The target was a bacterial spermidine synthase, possibly just one domain of it: MKKSFDHVLTESGFTILNFMEHFFQPQGYTAIWLLGESHFALHTFPEENKTYIELSSCNEQMYDLFIKLIKLPVLKES

The starting binder was a 123-residue nanobody: EVQLVESGGGVVQPGGSLRLSCAASGFTLNDYYMYWYRQAAGIERELIAAILTDGEKNYVDSVKGRFTISRDNSENTMYLQMNSLRAEDTGLYYCARMKGSRSDGRARFIIIWGQGTLVTVSS

A model of the two together, with the target as the first chain:
Amino acid sequence: MKKSFDHVLTESGFTILNFMEHFFQPQGYTAIWLLGESHFALHTFPEENKTYIELSSCNEQMYDLFIKLIKLPVLKES
Amino acid sequence: EVQLVESGGGVVQPGGSLRLSCAASGFTLNDYYMYWYRQAAGIERELIAAILTDGEKNYVDSVKGRFTISRDNSENTMYLQMNSLRAEDTGLYYCARMKGSRSDGRARFIIIWGQGTLVTVSS
């Protein structure tokens, strides 16, 4: 999922300034991307079969493009 | 209670076919963007196909022309028809629903997953 969201963020025009992640025991993953005047967060709760994502951004153009791209997920060549 | 239950996985030879099902309960499947993901051992879960609320379908290049996503609104069920299966298609297949909201420069999405169904392609 990190690679997929890296692509969606950069395709939306965001510059990824930093990235932090943590893997919980026995399960669960959280990650934060620091963007220019923005952030993106990912939190998984496998025990509930849920993943939460959030984008907060002051840049409406990049924000709107992100929303469009997340609905049509970034496709990878294999 | 929102629930997704995958079925139809199994063992198949290369070149074979399988049809996966994703039965949805607690919501109307057609009102949401719906997805198929797969996860091979040691790899992160990857999107492979999507069906949007307007019926538009999207596929990753590695399955395009071989896999078909579809839905049956009367049975509240999504399908993945997998043809010309290859060894690299082996993995755990998940269906997923994405729901989100957008307000004041903040977008939040919740992805609900099924339990997965195992597809093994072996010669």

The site comprised a target strand running from Asn49 to Ser57, a helical face bearing Tyr63, Phe66, Ile67, Ile70 and Lys71, the loop that follows, and the N-terminus. The nanobody's CDR3 loop paired with the strand, backbone to backbone. Residues are numbered sequentially along each chain, without an antibody scheme, and all substitutions were in the binder. Every structure and binding outcome here was computed, not measured.

The first candidate combined p.Tyr33Asp, p.Phe109Trp and p.Ile111Met. Binder Tyr33 had rested on target Lys71, Phe109 on target Ile53, Ile67 and Ile70, and Ile111 on target Thr51. Under these substitutions, predicted binding was essentially unaffected, and none was kept. Asp33 formed a salt bridge with target Lys71, Trp109 also reached target Leu55 and Phe66, and Met111 met target Met1 and Ile53. These contacts did not explain the lack of gain.

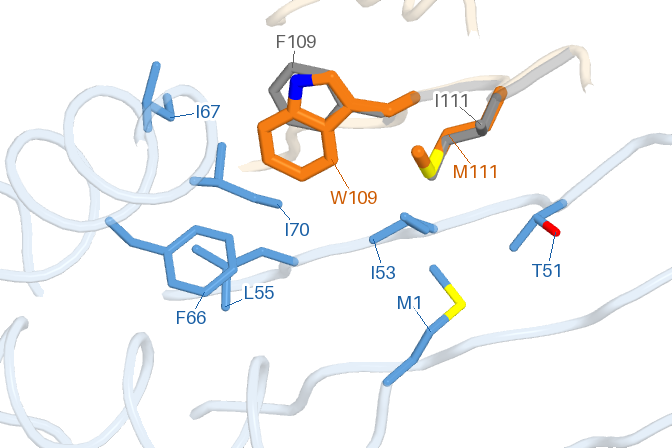
The p.Phe109Trp and p.Ile111Met substitutions near target Thr51, Ile53 and Phe66, with old side chains gray, new ones orange and target residues blue. Each close-up shows one of several predicted models, with close polar atoms joined by dashes; only those that persist from model to model count as bonds in the text.

Next came p.Met98Phe, p.Gly105Glu and p.Ala107Lys. Binder Met98 had touched target Ile70, Gly105 had hydrogen-bonded to target Ser57, and Ala107 had nestled against target Tyr63 and Ile67. Applied to the working design, the best so far, they yielded a looser predicted binder. Phe98 kept its contact, but Glu105 disengaged and Lys107 lost the helix, whose nonpolar face may suit a long, charged side chain poorly.

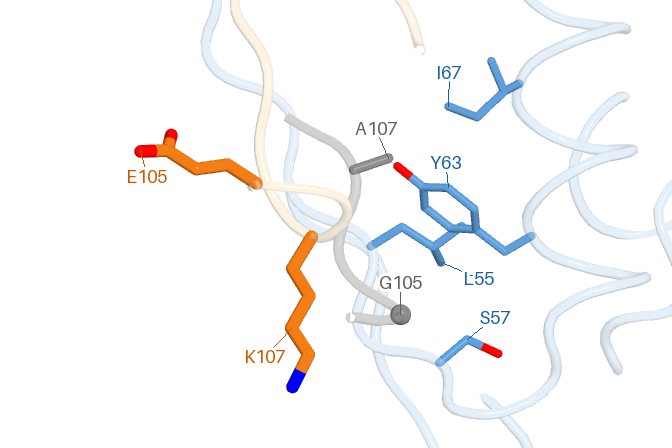
The p.Ala107Lys and p.Gly105Glu substitutions with target Leu55, Ser57, Tyr63 and Ile67.

The pair p.Tyr33Asp and p.Tyr35Thr replaced two rings that met target Lys71, the second also touching target Pro73. Swapped into the working design, they left computed binding about the same. Asp33 made its salt bridge while Thr35 lost contact, so a gain and a loss may have cancelled.

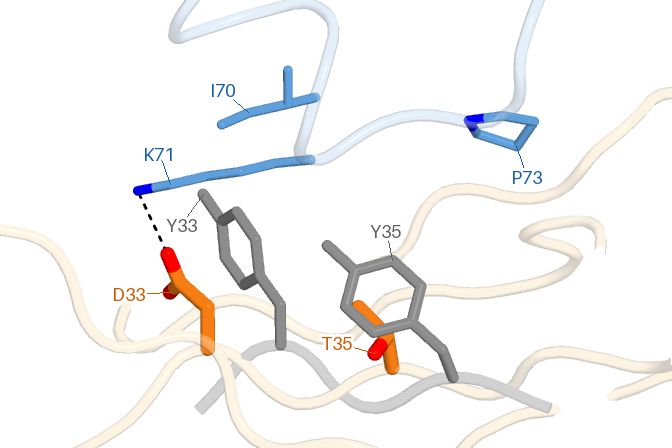
The p.Tyr33Asp and p.Tyr35Thr substitutions beside target Ile70, Lys71 and Pro73.

Another candidate carried p.Tyr59Phe and p.Arg106Ser. Binder Tyr59 had grazed target Leu75, and Arg106 had formed a salt bridge with target Glu54. The prediction was a binder on par with the working design. Ser106 kept only the backbone hydrogen bond to target Tyr63, suggesting that the bridge was dispensable here.

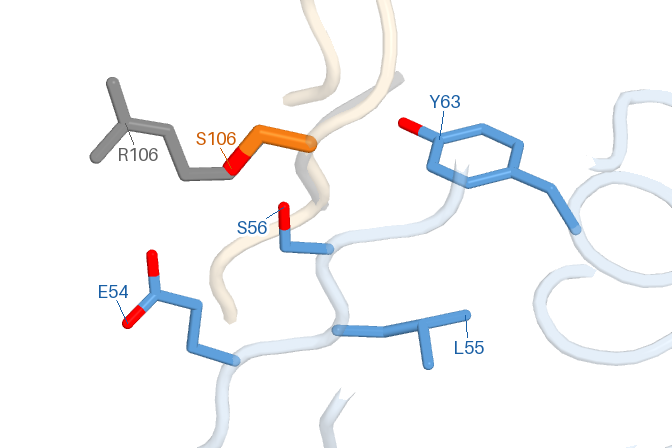
The p.Arg106Ser substitution near target Glu54 and Tyr63.

The trio p.Gly105Leu, p.Ala107Ile and p.Ile110Thr altered residues that had met target Ser57, the target helix and target Tyr52, respectively. This variant's affinity was estimated to be lower than the working design's. Leu105 reached target Cys58 and the other two kept their packing, but Ile107 lost a backbone bond to target Tyr63 and the binder shifted. Bulk at position 107 may have displaced the loop.

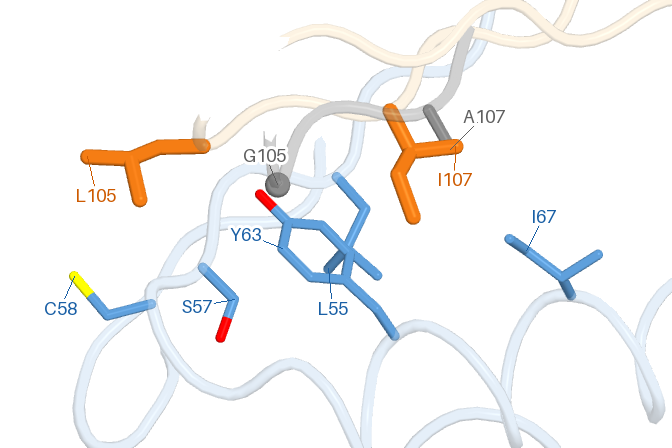
The p.Ala107Ile and p.Gly105Leu substitutions among target Cys58, Tyr63 and Ile67.

With p.Tyr33Phe and p.Arg102Lys, the changes fell on the ring against target Lys71 and the arginine engaging target Tyr63 and Asp64. Under this pair, modelled binding was much the same. Both new residues reproduced the old contacts, probably because the ring and the positive charge were preserved.

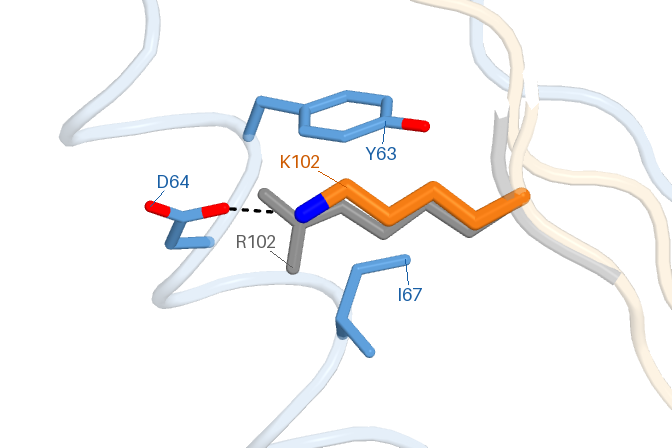
The p.Arg102Lys substitution beside target Tyr63, Asp64 and Ile67.

Then came p.Arg108Glu and p.Phe109Asp. Binder Arg108 had paired with target Glu54, while Phe109 lay among the target's isoleucines. Together they yielded a far looser predicted binder, with no reliable bound arrangement. Placing like charges together and burying a carboxylate among hydrocarbons are both costly, and either could have been responsible.

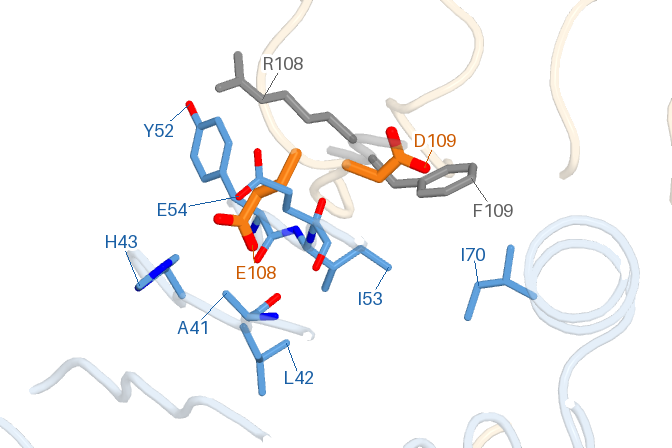
The p.Phe109Asp and p.Arg108Glu substitutions, laid onto the earlier pose, near target Ile53, Glu54 and Ile70.

The substitutions p.Glu56Gln and p.Ser103Leu changed a glutamate with no lasting contact and a serine that only brushed target Tyr63. Introducing them did not appreciably alter predicted binding. Neither new side chain engaged the target, which was the likely reason.

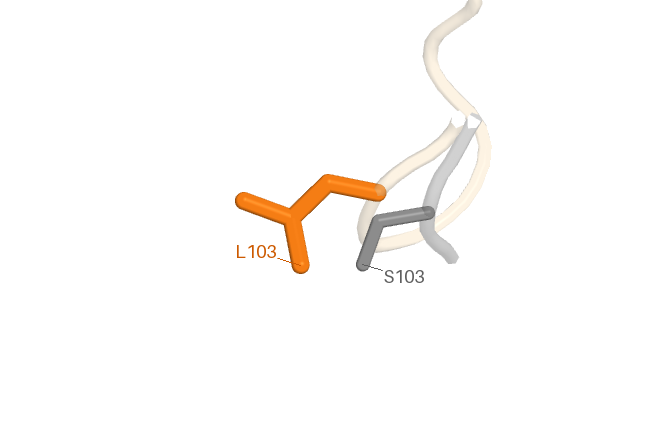
The p.Ser103Leu substitution, with no target residue close enough to draw.

In the candidate with p.Asn30Thr and p.Asn58His, the first asparagine had lacked a steady partner and the second had skimmed target Leu72. The modelled outcome was a binder level with the working design. Thr30 stayed free, and His58 leaned on target Pro73, apparently to little effect.

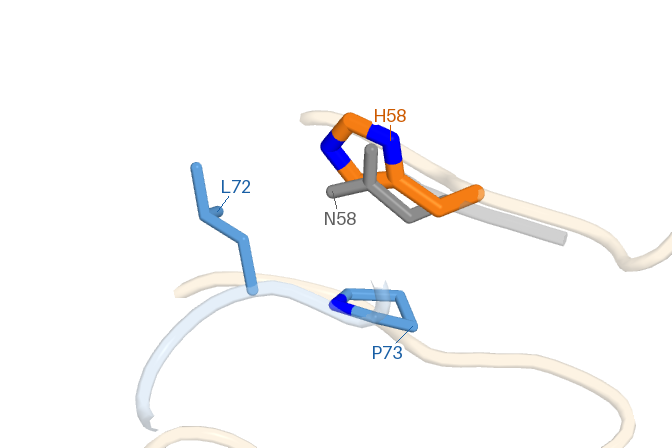
The p.Asn58His substitution beside target Leu72 and Pro73.

Next, p.Met98Asp and p.Ile110Pro replaced side chains lying against target Ile70 and Tyr52, respectively. Affinity was estimated to be far below that of the working design, which was still the starting sequence. The binder could not be placed with confidence. Aspartate may have been unwelcome on a hydrophobic patch, and proline, which lacks a backbone NH, may have disrupted the binder's strand.

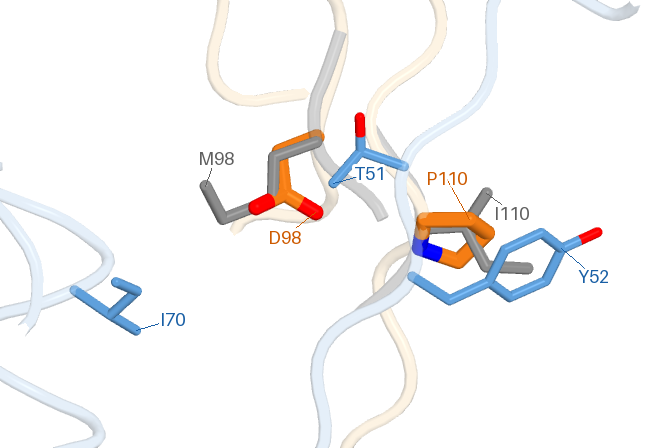
The p.Ile110Pro and p.Met98Asp substitutions, overlaid on the earlier pose, with target Thr51, Tyr52 and Ile70.

The following candidate joined p.Asn58His, near target Leu72, to p.Gly105Tyr, where glycine had offered only a backbone bond to target Ser57. Under these substitutions, predicted binding was better, and both entered the working design. His58 settled on target Leu72, while Tyr105 kept the backbone bond and lay against target Cys58. Since His58 had appeared earlier without benefit, the tyrosine seemed the likelier contributor, though it was never tested alone.

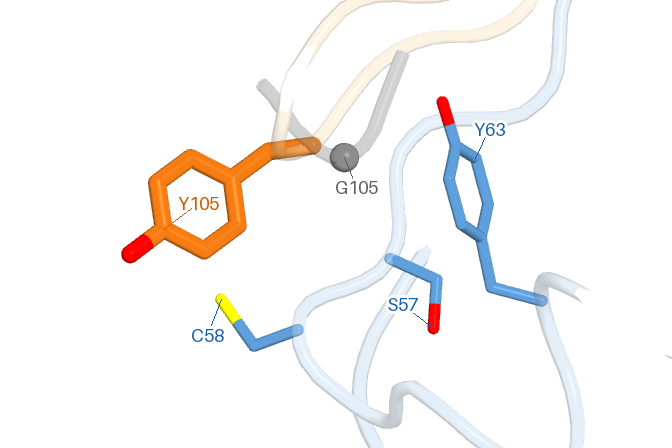
The p.Gly105Tyr substitution with target Ser57, Cys58 and Tyr63.

On that background came p.Met98Glu and p.Ser103Ile. Binder Met98 had contacted target Ile70, and the Ser103 backbone had by now bonded to target Tyr63. The pair produced a far weaker predicted binder, with no dependable pose. Leucine had been tolerated at 103, so suspicion again fell on an acid at 98, although branched isoleucine could also have strained the loop.

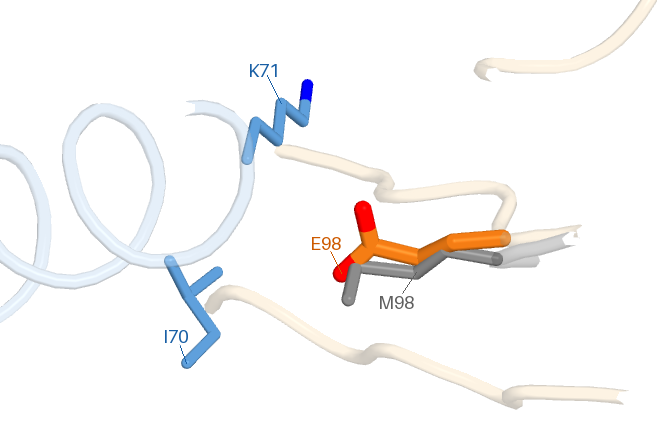
The p.Met98Glu substitution, laid onto the earlier pose, near target Ile70 and Lys71.

The set p.Tyr59Phe, p.Ile110Val and p.Ile112Met changed a tyrosine grazing target Val74 and isoleucines resting on target Tyr52 and Lys50. Swapped in, they did not noticeably change computed binding and were not kept. Val110 touched both target Lys50 and Tyr52, perhaps compensating for Met112, which only brushed target Asn49.

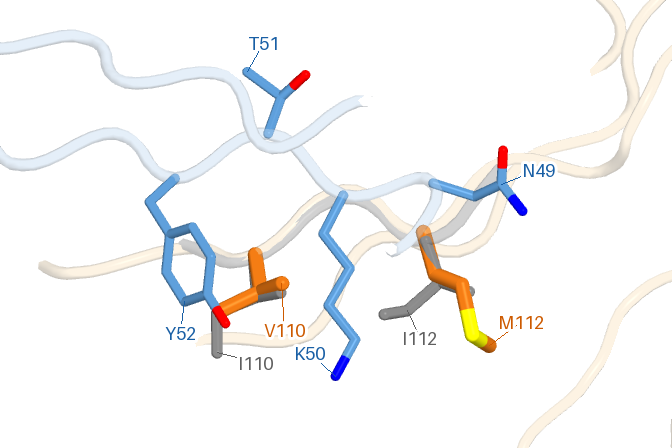
The p.Ile110Val and p.Ile112Met substitutions along target Asn49 to Tyr52.

Another candidate bore p.Tyr35Trp and p.Arg106Gly, at residues that had pressed against target Lys71 and Glu54, respectively. The prediction was a binder far looser than the working design. Both positions kept their hydrogen bonds but lost their packing, the salt bridge from 106 vanished, and binder Tyr105 let go of target Ser57. Because serine had been tolerated at 106, glycine's flexibility or tryptophan's bulk seemed a likelier cause than the lost charge.

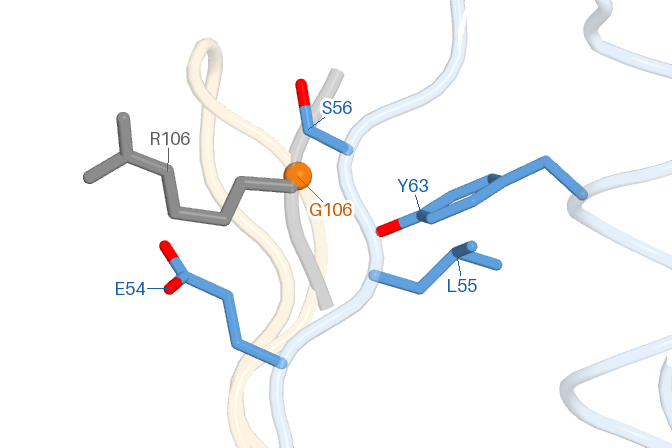
The p.Arg106Gly substitution near target Glu54, Ser56 and Tyr63.

The substitutions p.Tyr33Asp and p.Phe109Trp then returned, replacing the rings on target Lys71 and among the target's isoleucines. This variant's affinity was estimated to be higher, and it became the working design. Asp33 paired with target Lys71, and Trp109 extended to target Leu55 and Phe66, plausibly filling the hydrophobic pocket more fully. The first candidate may have gained nothing from this pair because it also carried Met111, or because it lacked His58 and Tyr105.

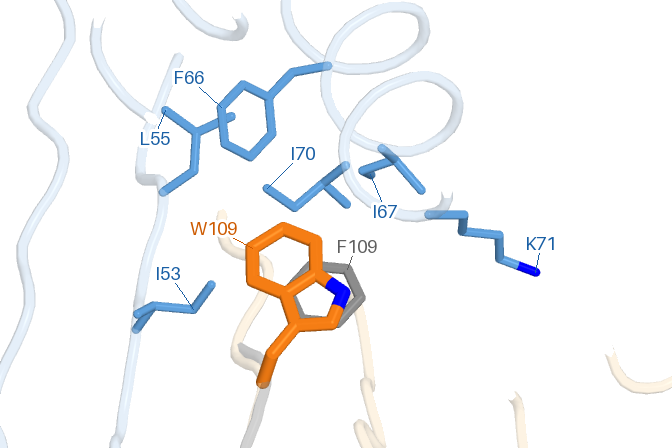
The p.Phe109Trp substitution among target Ile53, Leu55, Phe66, Ile67 and Ile70.

Next, p.Trp109Phe and p.Ile110Val changed the residue in that pocket and its neighbour on target Tyr52. Applied together, they yielded a looser predicted binder. Val110 kept its contact, whereas Phe109 no longer reached target Leu55 or Phe66. Valine had been tolerated before, which pointed to the smaller ring as the cause.

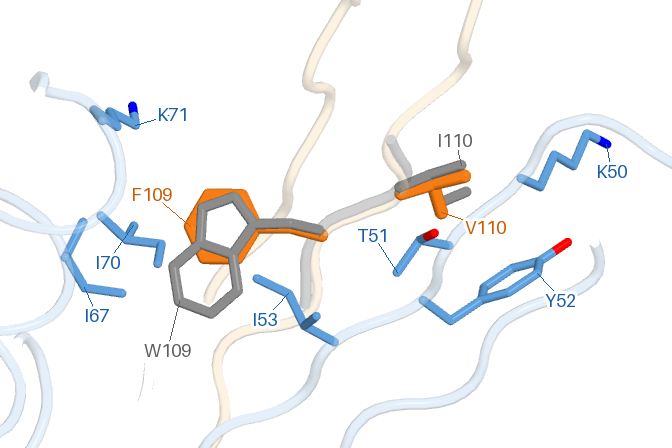
The p.Trp109Phe and p.Ile110Val substitutions with target Tyr52, Ile53, Ile67 and Ile70.

The pair p.Ala50Trp and p.Arg106Tyr replaced an alanine without steady contact and an arginine bridging to target Glu54. In the working design, they impaired modelled binding. Trp50 met target Lys71 and Tyr106 hydrogen-bonded to target Glu54, but the binder moved, and its Asp33, Leu47 and Leu52 lost contacts. Making room for the new rings may have cost more than they offered.

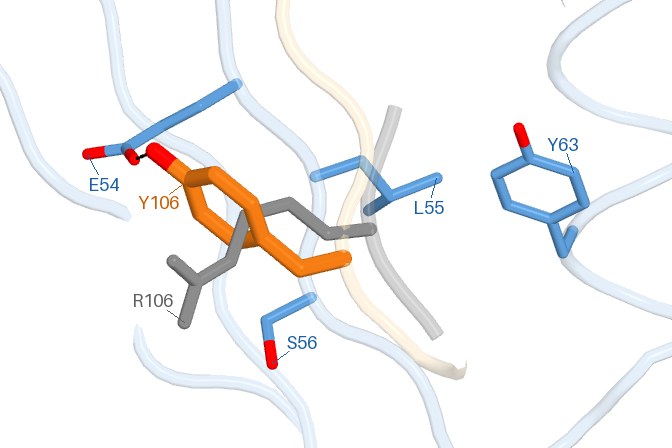
The p.Arg106Tyr substitution beside target Glu54 and Tyr63.

Then came p.Thr53Asp, p.Arg102Val and p.Ser103Gly. Binder Thr53 had lacked a steady partner, Arg102 had engaged target Tyr63, Asp64 and Ile67, and the Ser103 backbone had bonded to target Tyr63. The computed outcome was a tighter binder, and all three were carried forward. Asp53 stayed free, Val102 kept the helix packing without the salt bridge, and Gly103 kept the backbone bond. The contacts did not explain the gain, though the loop may have turned more easily.

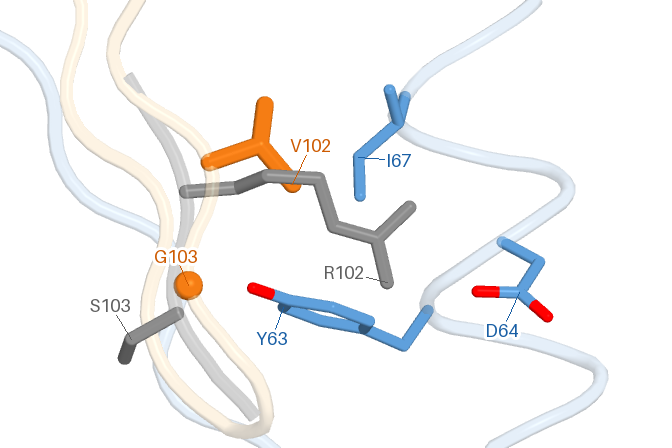
The p.Arg102Val and p.Ser103Gly substitutions near target Tyr63, Asp64 and Ile67.

The trio p.His58Val, p.Tyr105Val and p.Ala107Leu altered residues that had met target Leu72, target Ser57 and the target helix, respectively. Affinity was estimated to be far lower than the working design's, and no trustworthy pose emerged. Crowding at 107 would fit the earlier enlargements there, but the other substitutions could have contributed.

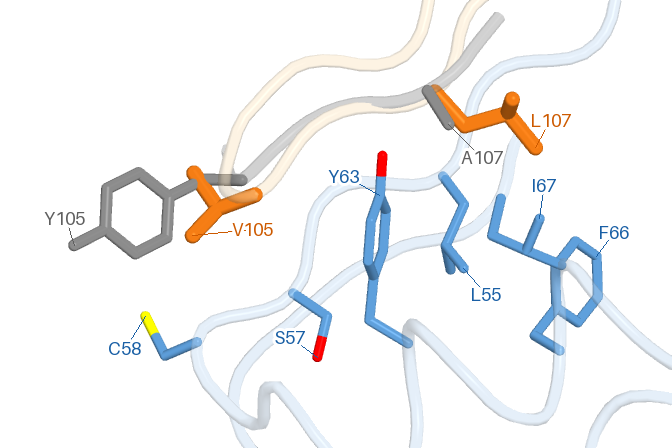
The p.Ala107Leu and p.Tyr105Val substitutions, overlaid on the earlier pose, with target Leu55, Ser57, Tyr63 and Ile67.

The best design overall, predicted to bind far better than the start, carried p.Tyr33Asp, p.Thr53Asp, p.Asn58His, p.Arg102Val, p.Ser103Gly, p.Gly105Tyr and p.Phe109Trp: EVQLVESGGGVVQPGGSLRLSCAASGFTLNDYDMYWYRQAAGIERELIAAILDDGEKHYVDSVKGRFTISRDNSENTMYLQMNSLRAEDTGLYYCARMKGSVGDYRARWIIIWGQGTLVTVSS

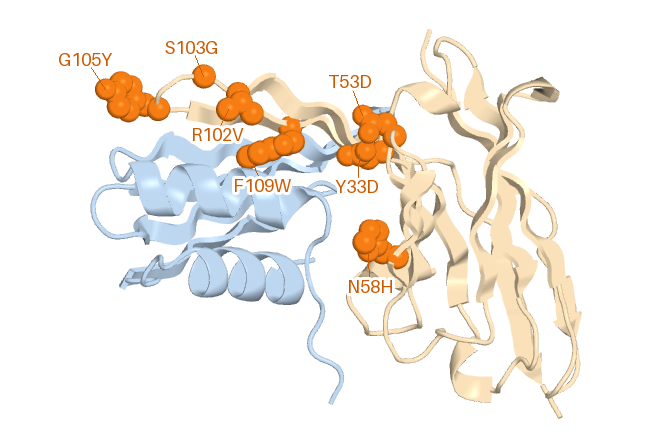
The whole final complex, target pale blue and binder pale orange, with side chains that differ from the start as orange spheres.

The predictions favored a binder whose backbone at 105, 107, 109, 111 and 113 paired with the target strand while its side chains covered the neighbouring helix. The preferred combination had a large aromatic tryptophan at 109, a small alanine at 107, tyrosine at 105 and a hydrophobic residue at 98, with valine and glycine at 102 and 103. Around this core, binder Asp33 complemented target Lys71, binder Tyr35 held that lysine's backbone, and binder Arg106 and Arg108 faced target Glu54, although the charge at 106 seemed optional.

The predictions disfavored candidates with acids at binder positions 98, 105, 108 or 109, larger residues at 107, proline at 110, glycine or tyrosine at 106, or tryptophan at 35 or 50. Since substitutions always came in groups, each of these preferences remained an inference. Across the candidates, added contacts seemed to help only when the strand pairing and the overall pose stayed intact.